# Shaping a minibinder against a DUF5063 protein

A tryptophan, accompanied by several phenylalanines, marks the binding site on our target, a DUF5063 domain-containing protein from Flavobacteriaceae. The site spans helices and an acidic loop, and the binder is a three-helix protein of 67 residues.

Target sequence: MSKLRKLIDEITEFGINPKVELTDKTDVLKNLLVGIYSEFLNVEFEFDETDYDEEPDFNYNEIKENVKSNFPNFDWYSMVLDSNKMEPNIEIGIGDELDDLADIIKDLLAVKWRMDNTSKNDALWHFEFSMRTHSEQHLVDLLKRLKDRNE

Starting binder: SRYDLSENPEFRREAFELAREANRERARRRRARDARSDDDRELLARLDREFLRMLIDELLEAAREAQ

A model of the two together, with the target as the first chain:
Amino acid sequence: MSKLRKLIDEITEFGINPKVELTDKTDVLKNLLVGIYSEFLNVEFEFDETDYDEEPDFNYNEIKENVKSNFPNFDWYSMVLDSNKMEPNIEIGIGDELDDLADIIKDLLAVKWRMDNTSKNDALWHFEFSMRTHSEQHLVDLLKRLKDRNE
Amino acid sequence: SRYDLSENPEFRREAFELAREANRERARRRRARDARSDDDRELLARLDREFLRMLIDELLEAAREAQ
Repeated sequence: MSKLRKLIDEITEFGINPKVELTDKTDVLKNLLVGIYSEFLNVEFEFDETDYDEEPDFNYNEIKENVKSNFPNFDWYSMVLDSNKMEPNIEIGIGDELDDLADIIKDLLAVKWRMDNTSKNDALWHFEFSMRTHSEQHLVDLLKRLKDRNE
Repeated sequence: SRYDLSENPEFRREAFELAREANRERARRRRARDARSDDDRELLARLDREFLRMLIDELLEAAREAQ
């Protein structure tokens, strides 16, 4: 958990602190995303049956504004929606780097709150749940996009 | 869009509630067993993660078929 907690602390700073003082923020972000995905693929937990209070409703728009402040060049990008399809059935969609990171950070802030206020096992259950239902796709899309950047 | 389901707040709430309930029921059945050890704990932790993954995959597939 301490490795995952450190990764969560570092990546969520981009969503709660409008001016993170780092050089090469994009390279730092890539490393954090890779680390978080590795932790997700290897996570284990026992189910904690305790009924805990709900985490706060972390505000997406506030998170996204802080992300924008830290990454002012983040923007929309094109992506292939279903890699199993080939011509003539290729579907092209539009992603949003700010949305991807804000969604990831919002989910991880809820995990962090549970690390602080519930149990390790409960936090890891929520990490698995939120990644698998929501933020994993944003993470892999954002990683692919960050690889493609030529700035 | 690939995000339509995952960003649907009603789906997320319903999936969360169903997943919690299924995990509680599974835990009640496990408590009915009397064998516990360190090796059993590690196995059970891996099985808890795998159960949740399978359950989420089933919930996602069912929701996609309903669209």

Every complex here is a computed model, and every binding outcome is a prediction drawn from those models, not a measurement.

At the start, binder helix 1 lies near target Met79 and Asp141. Helix 2 covers target Phe47, Trp125 and Phe129, while helix 3 runs from the acidic loop to target Arg132. Each design is compared with the working design, the best one so far.

## 1. Positions 3 and 6

Under tyrosine 3 to arginine and serine 6 to threonine, predicted affinity moves upward. In helix 1, Arg3 replaces tyrosine's hydrogen bond to target Asp141 with a salt bridge. It also bonds to the backbone of target Leu81, which binder Arg2 releases. Position 6 shifts from target His134 to Thr133. The charge pairing plausibly helps, but neither change can be credited alone. Both are carried forward.

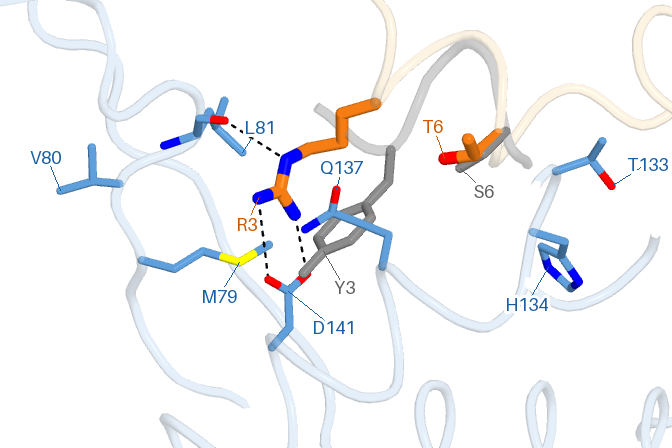
Tyrosine 3 to arginine and serine 6 to threonine, with old side chains gray, new ones orange, and target residues including Leu81, Thr133 and Asp141 blue. Here and below, any dashes link polar atoms that lie close in one sampled model; some don't hold up in repeat predictions, and the text doesn't count them.

## 2. Position 60

Introduced into the binder, leucine 60 to glutamine gives a predicted affinity that is severely compromised. Leu60, in helix 3, only grazes target Arg132, yet the glutamine variant cannot be placed reliably. So slight a contact does not explain the loss, though the position may need a nonpolar side chain. Leucine stays.

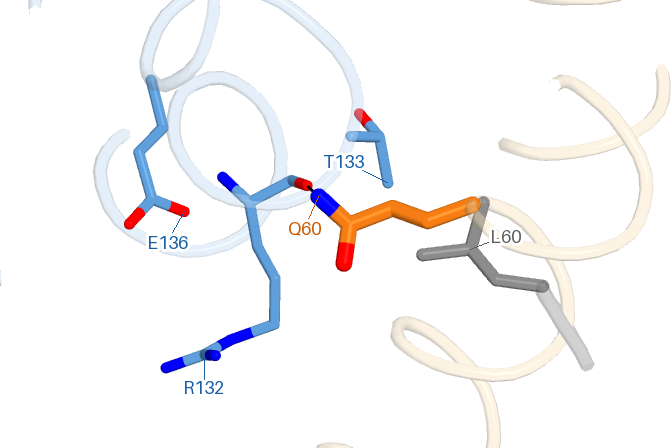
Leucine 60 to glutamine beside target Arg132, Thr133 and Glu136.

## 3. Position 24

Under arginine 24 to glutamate, the interface is expected to become much weaker. Arg24, in helix 2, rests against target Phe47, and the variant has no dependable docked position. Target Glu49 and Asp51 lie nearby and probably repel the added negative charge. The change is dropped.

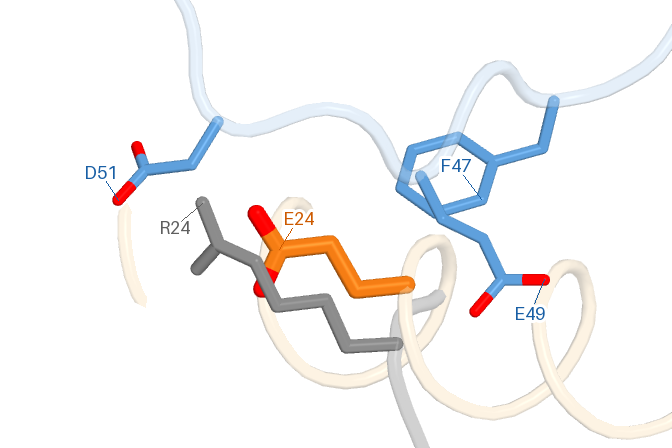
Arginine 24 to glutamate near target Phe47, Glu49 and Asp51.

## 4. Position 48

If aspartate 48 to alanine is introduced, the predicted verdict for binding is major impairment. From helix 3, Asp48 touches target Glu46 and hydrogen-bonds to the backbone of target Phe47. Alanine's side chain cannot make that bond, which may be why the binder's placement becomes uncertain. Aspartate stays.

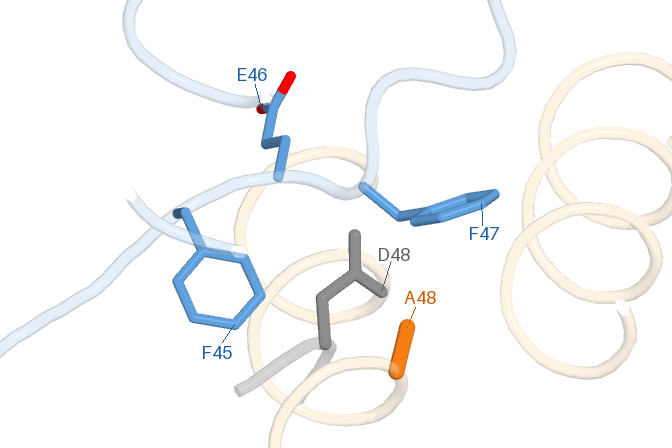
Aspartate 48 to alanine beside target Phe45, Glu46 and Phe47.

## 5. Positions 12 and 20

Under arginine 12 to glutamine and arginine 20 to proline, computed affinity moves sharply downward. Both sit in helix 2, where Arg12 meets target His134, and Arg20 lies against target Phe47 and Trp125 while pairing with Asp122. The variant yields no trustworthy complex. Proline removes the charge and may disrupt the helix, but the two changes are not separated here. Neither is kept.

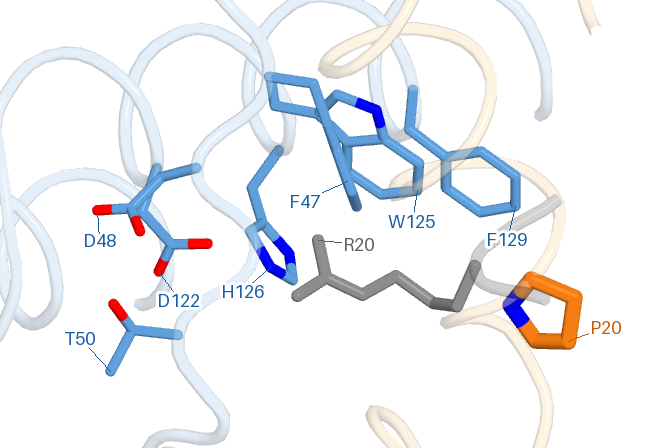
Arginine 20 to proline near target Phe47, Asp122 and Trp125.

## 6. Position 7

Introduced into helix 1, glutamate 7 to valine gives a modelled affinity that is greatly compromised. Glu7 hydrogen-bonds to target His138, despite sitting near the target's acidic Asp99 and Asp103. Valine merely brushes target Thr133, which binder Thr6 no longer contacts, and other contacts rearrange. A nonpolar, beta-branched residue may unsettle this helix. Glutamate stays.

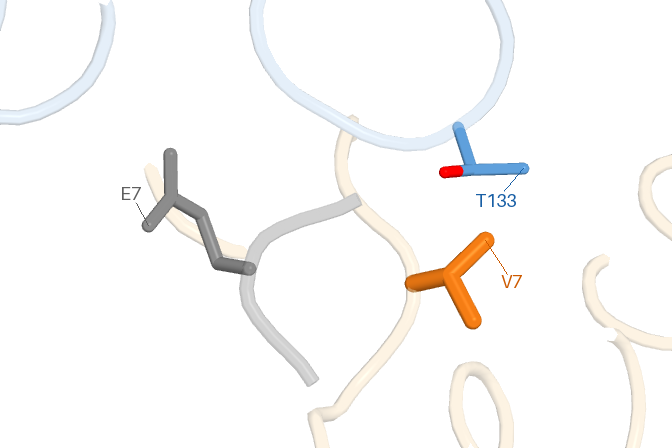
Glutamate 7 to valine with target Thr133.

## 7. Position 16

Under phenylalanine 16 to leucine, the predicted interface becomes neither appreciably stronger nor weaker. This helix 2 position loses target His126 but keeps Trp125 and Phe129, suggesting that hydrophobic bulk matters more than an aromatic ring. The working design retains phenylalanine.

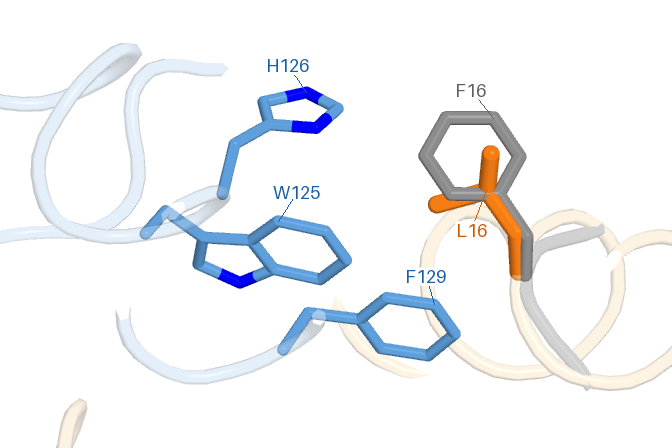
Phenylalanine 16 to leucine with target Trp125, His126 and Phe129.

## 8. Position 45

If alanine 45 to arginine is introduced, the computed verdict for binding is improvement. Alanine, in helix 3, scarcely reaches target Phe45 and Glu46, whereas arginine settles against both. Its length probably helps, and its charge may suit the acidic loop, although no new salt bridge appears. Arg45 joins the working design.

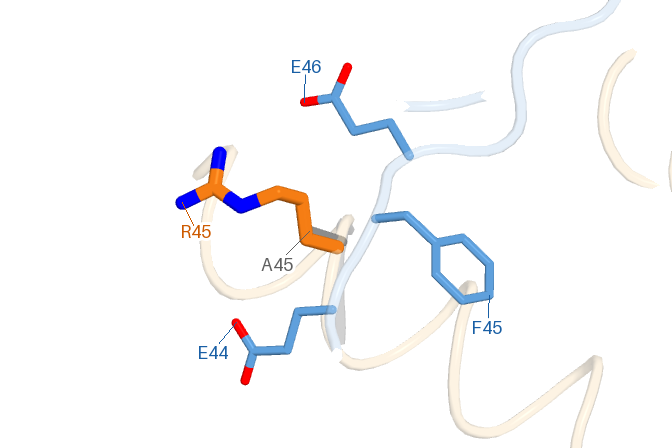
Alanine 45 to arginine beside target Glu44, Phe45 and Glu46.

## 9. Position 60

Under leucine 60 to phenylalanine, predicted affinity moves upward. Where leucine skims target Arg132, the ring rests on target Thr133. Read alongside the glutamine result, this suggests that the far end of helix 3 favors a large nonpolar side chain. Phe60 is carried forward.

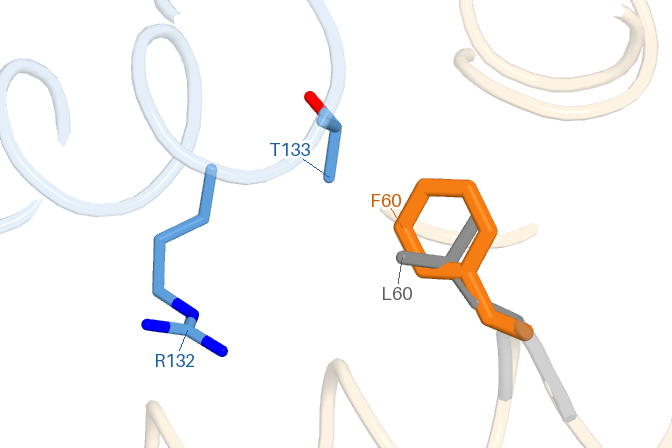
Leucine 60 to phenylalanine near target Arg132 and Thr133.

## 10. Position 48

Introduced into the binder, aspartate 48 to leucine gives an expected affinity that is badly compromised. Asp48 now touches target Phe45 as well as Glu46, and still bonds to the Phe47 backbone. With leucine, the binder finds no reliable placement. Since small and large nonpolar replacements both fare poorly, the hydrogen bond is the likely requirement. Aspartate stays.

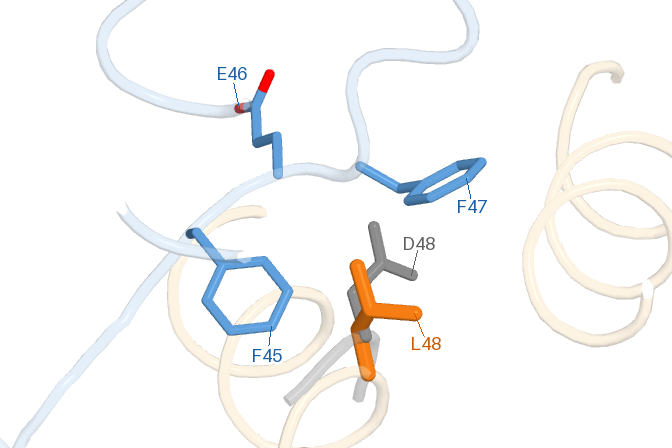
Aspartate 48 to leucine beside target Phe45, Glu46 and Phe47.

## 11. Position 53

Under arginine 53 to lysine, the modelled interface stays about as strong. Either side chain extends from helix 3 to lie against target Arg132, despite their like charges, so the exchange appears to preserve the local chemistry. Arginine is retained.

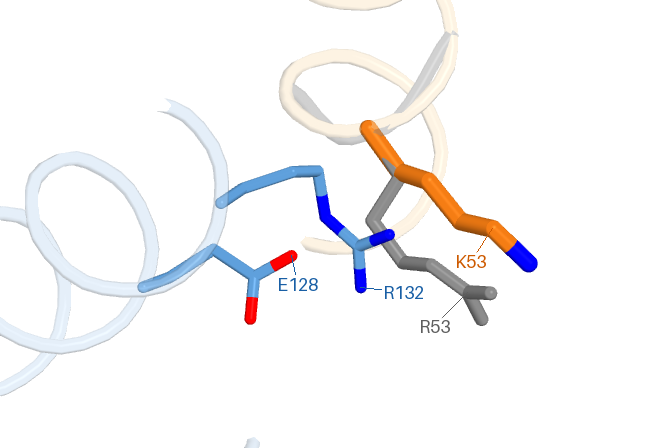
Arginine 53 to lysine near target Glu128 and Arg132.

## 12. Position 52

If leucine 52 to alanine is introduced, the predicted verdict for binding is severe impairment. Leu52, in helix 3, nestles among target Phe45, Trp125 and Glu128, spanning loop and helix. Alanine probably leaves a cavity, though its complex is too uncertain to show this. Leucine stays.

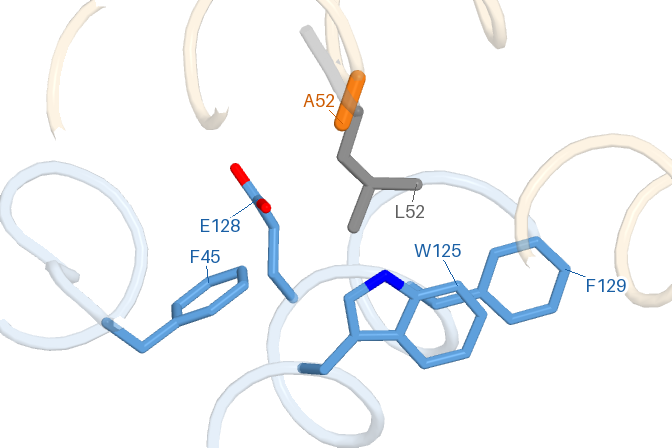
Leucine 52 to alanine among target Phe45, Trp125, Glu128 and Phe129.

## 13. Position 15

Under alanine 15 to asparagine, computed affinity moves steeply downward. Alanine, in helix 2, sits against target Phe129, while asparagine hardly meets it. A larger, polar group seems ill suited to that ring, and a new hydrogen bond from binder Arg12 to target His134 does not compensate. The change is dropped.

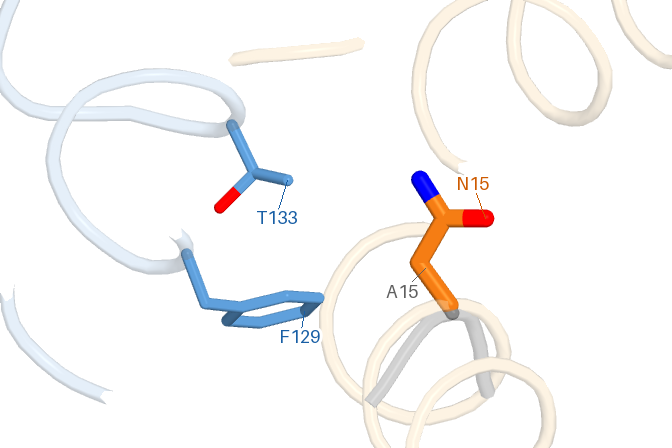
Alanine 15 to asparagine near target Phe129 and Thr133.

## 14. Position 23

Introduced into helix 2, asparagine 23 to phenylalanine gives a predicted affinity that is improved. Both residues contact target Phe47 and Trp125, but phenylalanine gives up the hydrogen bond to Trp125. Covering those rings with a nonpolar surface probably outweighs that loss. Binder Arg53 also gains a bond to the backbone of target Leu41. Phe23 is kept.

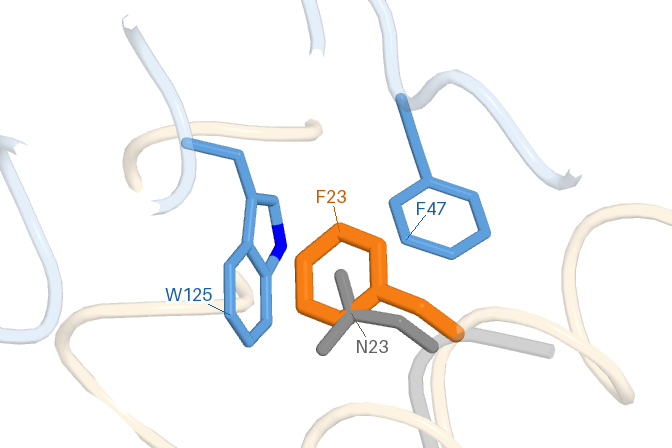
Asparagine 23 to phenylalanine with target Phe47 and Trp125.

## 15. Position 7

Under glutamate 7 to glutamine, the interface is predicted to remain about as strong. Glutamine loses the hydrogen bond to target His138 but also sheds the repulsion from target Asp103, and these effects may cancel. Losing that bond is therefore unlikely to explain the valine result by itself. The working design keeps glutamate.

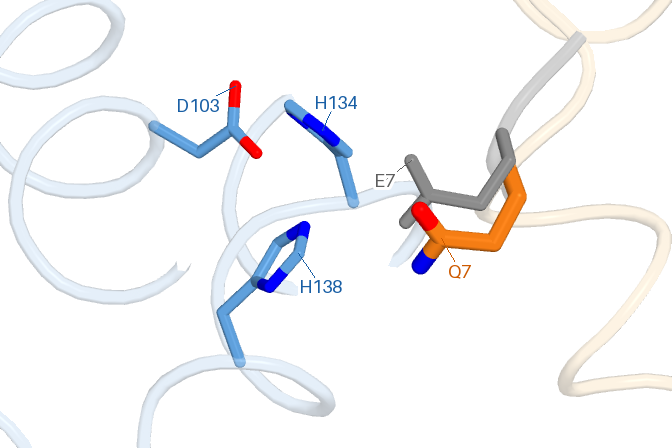
Glutamate 7 to glutamine near target Asp103, His134 and His138.

## 16. Positions 23 and 49

If phenylalanine 23 to tyrosine and arginine 49 to lysine are introduced, the computed verdict for binding is major impairment. Tyr23 still meets target Phe47 and Trp125. In helix 3, Lys49 keeps target Phe45 and adds backbone bonds to target Leu41 and Val43. Binder Arg45 gains a salt bridge to target Glu46, while binder Arg53 loses its links to target Leu41 and Glu128. These mixed shifts do not clearly explain the drop, and neither change can be blamed alone. Both are discarded.

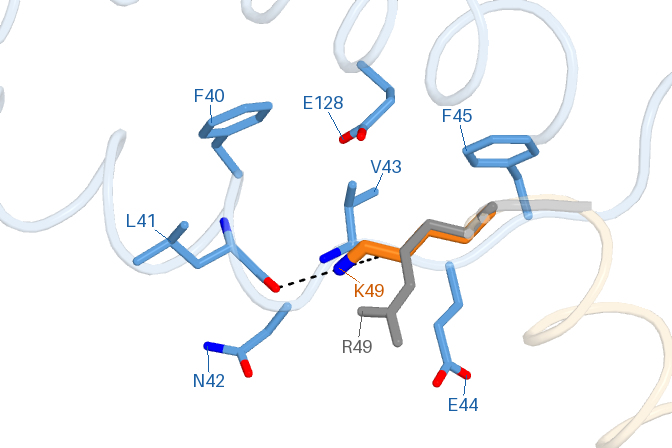
Arginine 49 to lysine near target Leu41, Val43, Phe45 and Glu128.

## What this target wants

The best binder is design 14, which carries Arg3, Thr6, Phe23, Arg45 and Phe60. Its interface is modelled with confidence, and it is predicted to bind far better than the start.

Final binder: SRRDLTENPEFRREAFELAREAFRERARRRRARDARSDDDRELLRRLDREFLRMLIDELFEAAREAQ

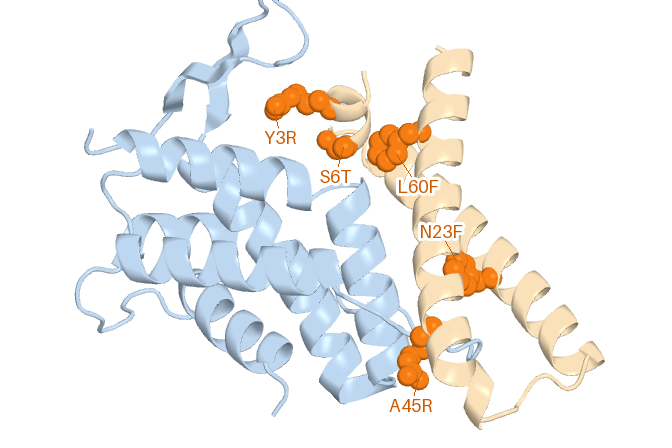
The final complex, with the target pale blue, the binder pale orange and side chains that differ from the start as orange spheres.

The predictions favor a nonpolar center over target Phe45, Phe47, Trp125 and Phe129. On the binder, that means leucine at 52, phenylalanine at 23, phenylalanine or leucine at 16, and a small alanine at 15. Phenylalanine at 60 extends the patch to target Thr133.

Around that center, they favor binder Asp48 bonded to the target loop's backbone, with arginines at 24 and 45 near its acids and at 20 beside target Asp122. Binder Arg3 and Thr6 are supported as a pair. Position 7 accepts glutamate or glutamine, and position 53 arginine or lysine.

They disfavor negative charge at binder position 24, polar amides at 15 or 60, nonpolar residues at 48, a shortened side chain at 52 and valine at 7. Glutamine 12 with proline 20, and tyrosine 23 with lysine 49, are disfavored as combinations.